Biochemist: The target is a DNA alkylation repair protein from a Dehalococcoidia bacterium, or possibly one domain of it: MSIEAIAAEIERELRAQGNPRVGLGQKADREKHIPDPPGPRIKLEYLGARVPVVRSTTKAALRAHPVKERGELVALAERLWDAGVYDLRLAAIDALRVRIELLEAGDLETLERFVREAQTWALLDTLSISVLGPLVERYPQLVATLDRWAEDEDFWVRRQAMLSLLPALRRGGGDFERFAGYADTMLEEREFFIRKVIGWVLREVSKKRPELVVEWLAPRTGRASGVTFREAVKYLPAEEKARLTAAFREGRPA

The starting design is a 64-residue minibinder: YTEEEKLKLELVRLFKDLFYIVHNSGNKELEELFDKIEKVHDKVMAGVKKSDFAEELEEELFKF

The two are predicted to dock like this:
Amino acid sequence: MSIEAIAAEIERELRAQGNPRVGLGQKADREKHIPDPPGPRIKLEYLGARVPVVRSTTKAALRAHPVKERGELVALAERLWDAGVYDLRLAAIDALRVRIELLEAGDLETLERFVREAQTWALLDTLSISVLGPLVERYPQLVATLDRWAEDEDFWVRRQAMLSLLPALRRGGGDFERFAGYADTMLEEREFFIRKVIGWVLREVSKKRPELVVEWLAPRTGRASGVTFREAVKYLPAEEKARLTAAFREGRPA
Amino acid sequence: YTEEEKLKLELVRLFKDLFYIVHNSGNKELEELFDKIEKVHDKVMAGVKKSDFAEELEEELFKF
Repeated sequence: MSIEAIAAEIERELRAQGNPRVGLGQKADREKHIPDPPGPRIKLEYLGARVPVVRSTTKAALRAHPVKERGELVALAERLWDAGVYDLRLAAIDALRVRIELLEAGDLETLERFVREAQTWALLDTLSISVLGPLVERYPQLVATLDRWAEDEDFWVRRQAMLSLLPALRRGGGDFERFAGYADTMLEEREFFIRKVIGWVLREVSKKRPELVVEWLAPRTGRASGVTFREAVKYLPAEEKARLTAAFREGRPA
Repeated sequence: YTEEEKLKLELVRLFKDLFYIVHNSGNKELEELFDKIEKVHDKVMAGVKKSDFAEELEEELFKF
């Protein structure tokens, strides 16, 4: 079965199961507070398929019609992504996730296009967590691309450089020094989504390695935003949280 | 989804909206009130068992 036919089957199934009221609520949530992009805002149709339905539909289609080659998988993901439908963009990401063993380092070119076109955390977060992070873990040379992304003019691209490191970091490994360098460079940015992602990654790291977060954050409490700080200290031991909070409130290093 | 589950999904979305507004405001009294709201929110969200609902709820929470 052609990738066009597989994509059409997924679209048909999701349209059949979509609920317009659910879609309206998803659109409102996923697009709220999103800064205006430098170019035109991409407009997406929301079918109102719930996340488990998108995932089960995509998996079922790939089970019924196995995609065996990398080029076919990438073409399927691009076809789904380019349909102008939010639910199909989620399906594109999920197809890549389910068959991630087929992807290679060069496929980062397509993923970068998706990063630049997504325009919402609702697509970008799962793209980084489910696809980009695992791909970078498998092909460590791709960190050079993350270093370039960390200096991009588009804050979404800079954000994805940090978030792509999260899957390994939250497991108790990963490249904390690289994340920490990106985060230090961006620590004083006023963009909410940058402030939040720094705090998010620090929070997750702190669950297994609170000492790393305390050590990094203590000299930086005078520079950190409230968004970043409150996320970063959420699960720290009470004594360290209290000490860092006092320094933060006084606007000084701990 | 049950009515309780639907309300939890609405609560998560409202909580994300409130987080954004309060922390961009710079108002320390609102931030302190928000801390109390967050504790209740986290308690309400804790203990949700594995299910299709739990998967959707986690996606909403995870992505913010």

How does it sit?

Structural biologist: All structures and binding outcomes here are computed by a model that scores each interface, rather than measured. The binder lays three helices against a largely basic surface. On the first, Phe19 and Tyr20 meet target Phe192. On the second, Asp35 pairs with target Arg230, and Glu38 and Asp42 with target Lys234. The third offers glutamates to target Arg30, Arg50 and Arg55, then ends in a short tail.

Biochemist: What happens on changing binder glutamate 56 to tryptophan?

Structural biologist: Predicted binding is reduced. Glu56, on the third helix, rests against target Arg50 and Pro52 and forms a salt bridge with the arginine. Tryptophan cannot supply that charge, which may explain the loss, but its modelled placement is too uncertain to interpret. The starting design remains the parent sequence, on which the next change is made.

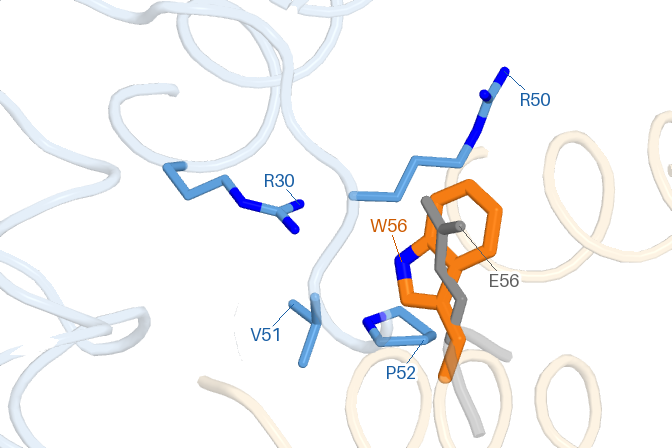
Binder glutamate 56 (gray) to tryptophan (orange), with target Arg30, Arg50, Val51 and Pro52 (blue). In every panel, a dashed line is a polar contact in that particular model; only those that persist from model to model count as bonds in the text.

Biochemist: And glutamate 59 to phenylalanine, on the same helix?

Structural biologist: That candidate is predicted to bind far better. Glu59 touches target Val51 and pairs with Arg55. Phenylalanine gives up the salt bridge but settles among target Arg30, Val51, Leu90 and Ala122, while binder Arg13 and Glu56 gain hydrogen bonds to the target backbone. This mostly nonpolar patch probably suits a hydrophobic group better than a carboxylate, which is costly to remove from water. The candidate becomes the parent sequence.

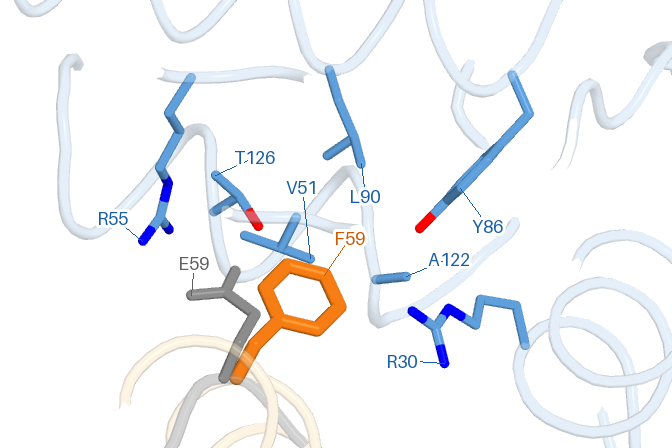
Glutamate 59 to phenylalanine, with target Arg30, Val51, Arg55, Leu90 and Ala122.

Biochemist: What about phenylalanine 59 to asparagine?

Structural biologist: It is far inferior by the score. Of the ring's partners on the target, asparagine keeps only Val51, and binder Arg13 loses its hydrogen bond to the backbone of target Gly25. A neutral amide fares poorly here, as the acid does, suggesting that the patch disfavors polar groups generally. Phe59 stays.

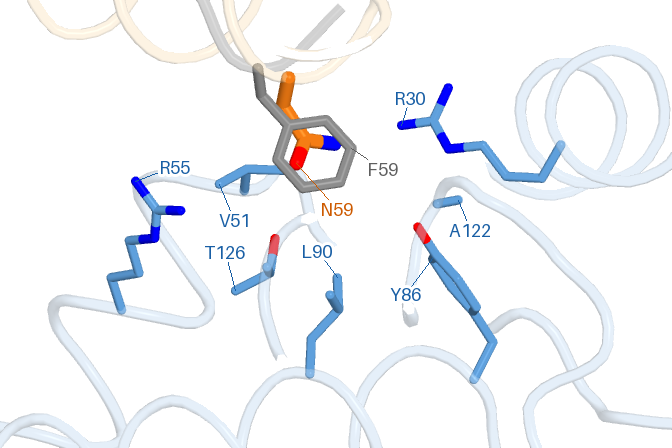
Phenylalanine 59 to asparagine, with target Arg30, Val51, Leu90 and Ala122.

Biochemist: On the first helix, how does histidine 23 to serine fare?

Structural biologist: Predicted binding is essentially unchanged. His23 lies against target Val227 and Arg230 and hydrogen-bonds to the latter, whereas serine touches target Phe192. Binder Asp35 also replaces Phe34 in leaning on target Arg230. The histidine's contacts appear replaceable, but with no gain the parent sequence keeps it.

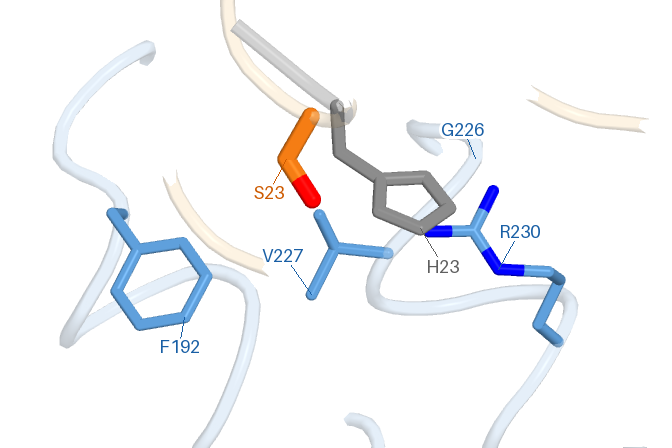
Histidine 23 to serine, with target Phe192, Val227 and Arg230.

Biochemist: Suppose two changes come together, phenylalanine 19 to glutamate and phenylalanine 64 to tryptophan?

Structural biologist: Predicted binding is improved. At binder position 19, glutamate keeps the ring's contact with target Phe192 and Lys196 but loses its packing against Val227 and Glu231. It adds salt bridges to target Lys196 and Arg230, although Glu231 puts a like charge nearby.

In the tail, Trp64 retains target Phe192 and Phe193 and also reaches Trp121. Its backbone hydrogen-bonds to target Asp125 and Arg159 instead of Lys196. Charge pairing, a larger ring in an aromatic cluster, or both could be responsible, since neither change appears alone. Both enter the parent sequence.

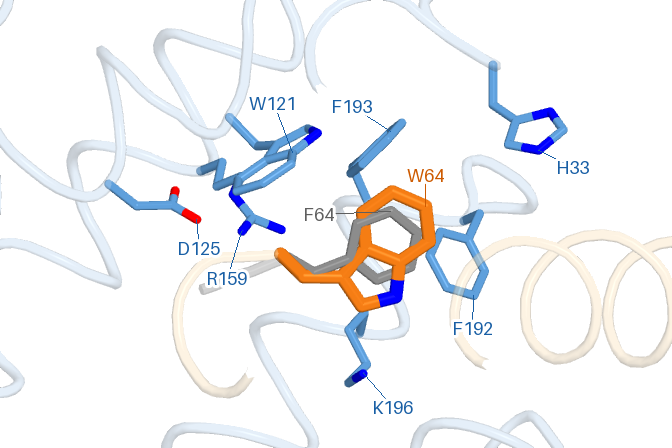
Phenylalanine 64 to tryptophan, with target Trp121, Asp125, Arg159, Phe192, Phe193 and Lys196.

Biochemist: What does aspartate 52 to alanine do?

Structural biologist: It scores about the same. Either residue, on the third helix, rests on target Pro52, and with alanine binder Glu56 touches that proline too. The aspartate has no salt bridge to lose, which may be why its charge is dispensable. The change is not carried forward.

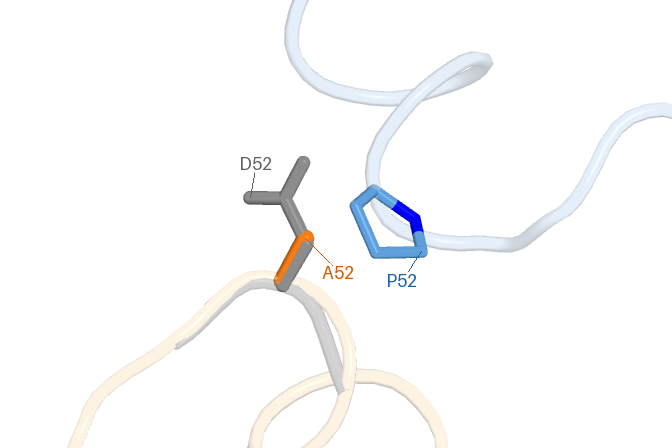
Aspartate 52 to alanine, with target Pro52.

Biochemist: How about glutamate 38 to methionine with lysine 63 to valine?

Structural biologist: This candidate is predicted to bind worse. In the parent sequence, Glu38 bridges to both Arg230 and Lys234 of the target, while methionine merely grazes Glu231 and Lys234. In the tail, Lys63 lies along target Trp121, Asp125 and Thr126. Valine meets target Trp121, Phe193, Lys196 and Trp200, with a backbone hydrogen bond to Asp125. The lost salt bridges may outweigh the tail's new contacts, but the effects cannot be separated. Neither change is kept.

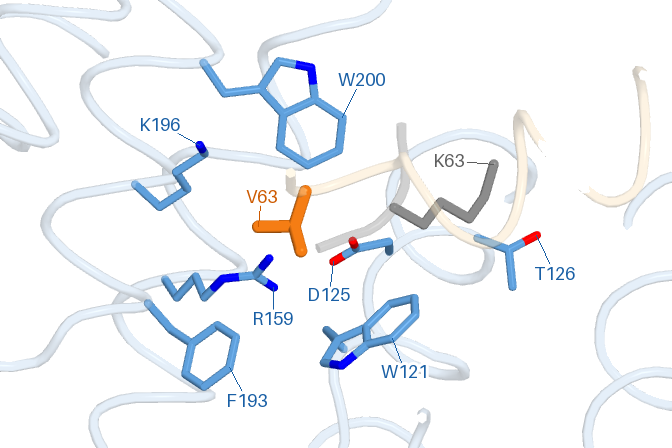
Lysine 63 to valine, with target Trp121, Asp125, Thr126, Phe193, Lys196 and Trp200.

Biochemist: And asparagine 24 to proline?

Structural biologist: Predicted binding holds about level. Asn24, on the first helix, only brushes target Phe192, and proline is similarly peripheral, near target Arg190 and Arg195. The backbone of binder His23 gains a hydrogen bond to target Arg195, while binder Glu38 loses its bridge to target Arg230. Proline often disrupts helices, yet no net cost shows here. Asn24 remains.

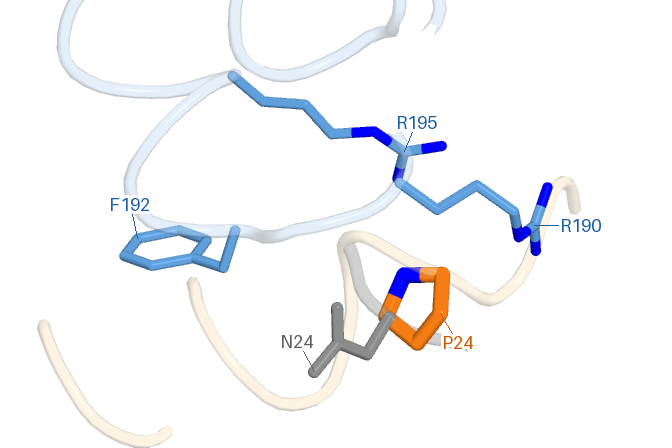
Asparagine 24 to proline, with target Arg190, Phe192 and Arg195.

Biochemist: What comes of arginine 13 to asparagine?

Structural biologist: There is little difference by the score. Arg13, also on the first helix, contacts target Asp29 and the backbone of Gly25, but sits near the positive charge of target Arg30. Asparagine makes no lasting contact, and binder Asp17 loses its hydrogen bond to target His33. Relief from repulsion might offset those losses. The parent sequence stands.

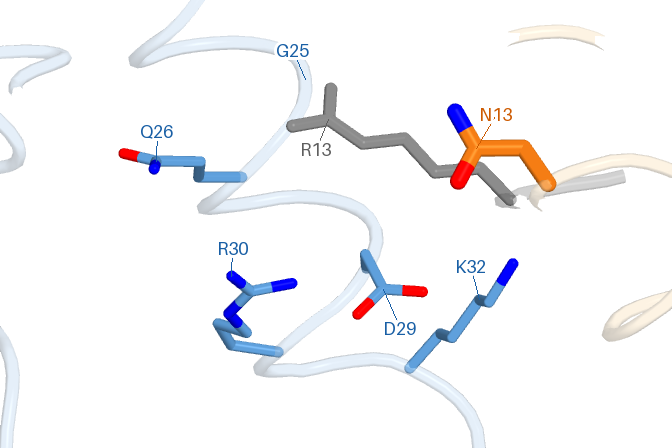
Arginine 13 to asparagine, with target Gly25, Asp29 and Arg30.

Biochemist: On the second helix, what about aspartate 35 to glutamate?

Structural biologist: It is predicted to bind about as well. The longer acid still leans on target Arg230, but its salt bridge moves from there to target Lys241. Binder Glu32 also pairs with target Arg249. This basic region seems to offer alternative partners without a net advantage, so Asp35 is retained.

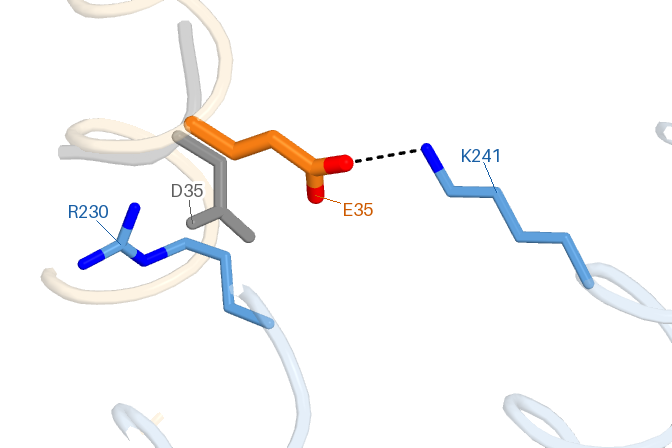
Aspartate 35 to glutamate, with target Arg230 and Lys241.

Biochemist: And lysine 63 to alanine?

Structural biologist: Predicted binding is effectively unchanged. Alanine trades the lysine's contacts with target Trp121, Asp125 and Thr126 for Trp200, and removes a positive charge near target Arg55. Lys63 stays, though it looks dispensable. That points toward Met38 as the liability in the earlier pair, with the caution that alanine need not behave like valine.

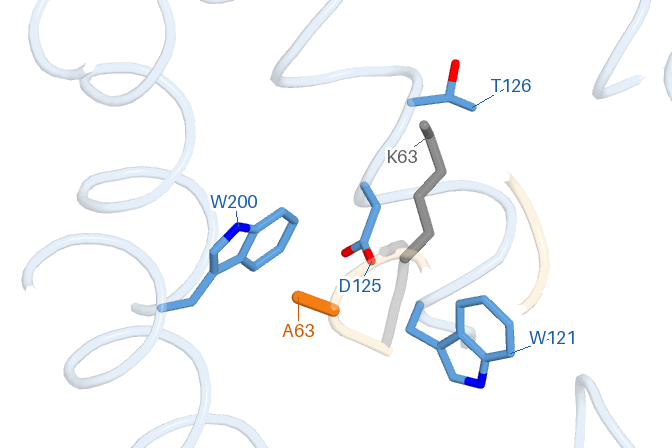
Lysine 63 to alanine, with target Trp121, Asp125, Thr126 and Trp200.

Biochemist: How does phenylalanine 62 to methionine compare?

Structural biologist: The two are about equal by the score. Phe62, at the end of the third helix, hardly reaches target Trp200, and methionine only skims target Asp125, Arg170 and Trp200. Neither hydrophobic side chain seems to find much to hold. The parent sequence is unaltered.

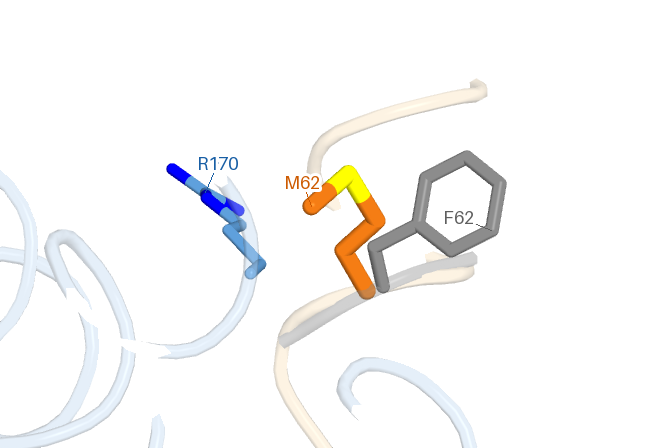
Phenylalanine 62 to methionine, with target Arg170.

Biochemist: What of glutamate 38 to aspartate together with aspartate 42 to isoleucine?

Structural biologist: Predicted binding is greatly reduced. The shorter Asp38 still pairs with target Lys234 and remains near the like charge of Glu231, but no longer reaches Arg230. Ile42 loses the aspartate's bridge to target Lys234 and finds no stable partner. Thinning the charge network at both places is a plausible cause. Position 38 cannot simply take the blame, since the Pro24 candidate loses the same Arg230 bridge without a net penalty. Both changes are dropped.

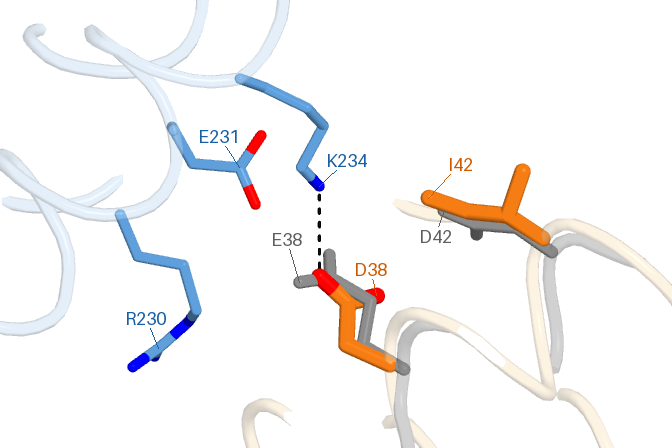
Glutamate 38 to aspartate and aspartate 42 to isoleucine, with target Arg230, Glu231 and Lys234.

Biochemist: And asparagine 24 to leucine with phenylalanine 59 to valine?

Structural biologist: That candidate is predicted to bind much like the parent sequence. Leu24 loses the asparagine's faint touch on target Phe192. Val59 gives up the ring's packing and only grazes target Arg55 and Trp121. The contacts do not explain why this is tolerated. Valine is at least nonpolar, unlike glutamate or asparagine, but compensation from Leu24 cannot be excluded. Neither is adopted.

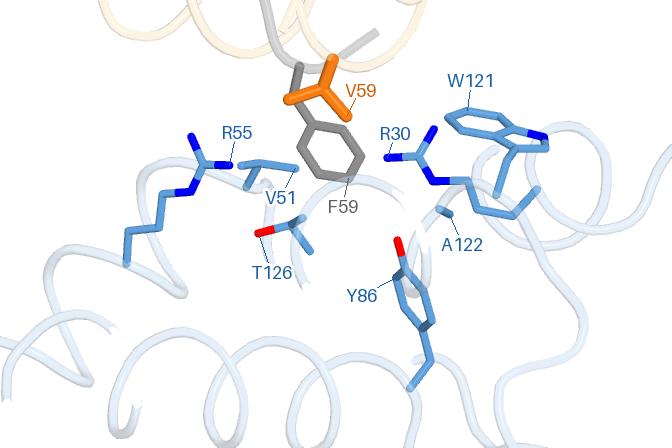
Phenylalanine 59 to valine, with target Arg30, Val51, Arg55, Trp121 and Ala122.

Biochemist: What happens with phenylalanine 62 to glutamate?

Structural biologist: It is superior by the score. In place of a marginal contact with target Trp200, Glu62 forms a salt bridge with target Arg170. Binder Lys16 comes near the like charge of target Arg30, but the balance is favorable. As methionine makes no difference here, the gain probably comes from the charge pairing more than from removing the ring. This becomes the parent sequence.

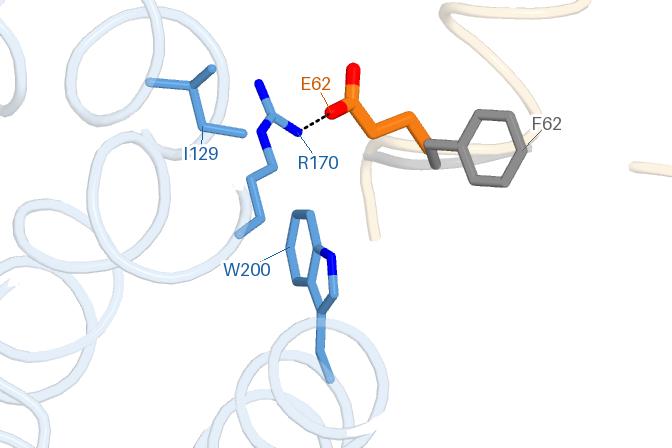
Phenylalanine 62 to glutamate, with target Ile129, Arg170 and Trp200.

Biochemist: Which design comes out best overall?

Structural biologist: The one carrying Glu19, Phe59, Glu62 and Trp64. It is predicted to bind far better than the start, with a confidently modelled interface: YTEEEKLKLELVRLFKDLEYIVHNSGNKELEELFDKIEKVHDKVMAGVKKSDFAEELEFELEKW

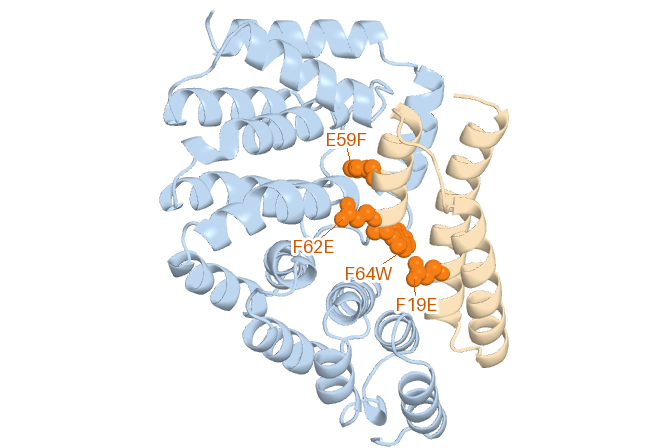
The whole final complex, with the target pale blue, the binder pale orange and the side chains that differ from the start as orange spheres.

Biochemist: So what does this target want from a binder?

Structural biologist: The predictions favor acids that reach its basic residues, and hydrophobic groups on its nonpolar patches. The clearest cases are binder Phe59 against target Val51 and Leu90, and binder Glu62 opposite target Arg170. Binder Glu19 and Trp64 are favored as a pair, the acid meeting target Lys196 and Arg230, and the ring joining target Trp121, Phe192 and Phe193.

They also favor keeping binder Glu56 beside target Arg50, and binder Glu38 and Asp42 at the patch formed by target Arg230 and Lys234. Binder positions 13, 23, 24, 35, 52 and 63 each tolerate a substitution without gain. What they disfavor is a polar residue at 59, tryptophan in place of the acid at 56, and combinations that shorten or remove the acids at 38 and 42.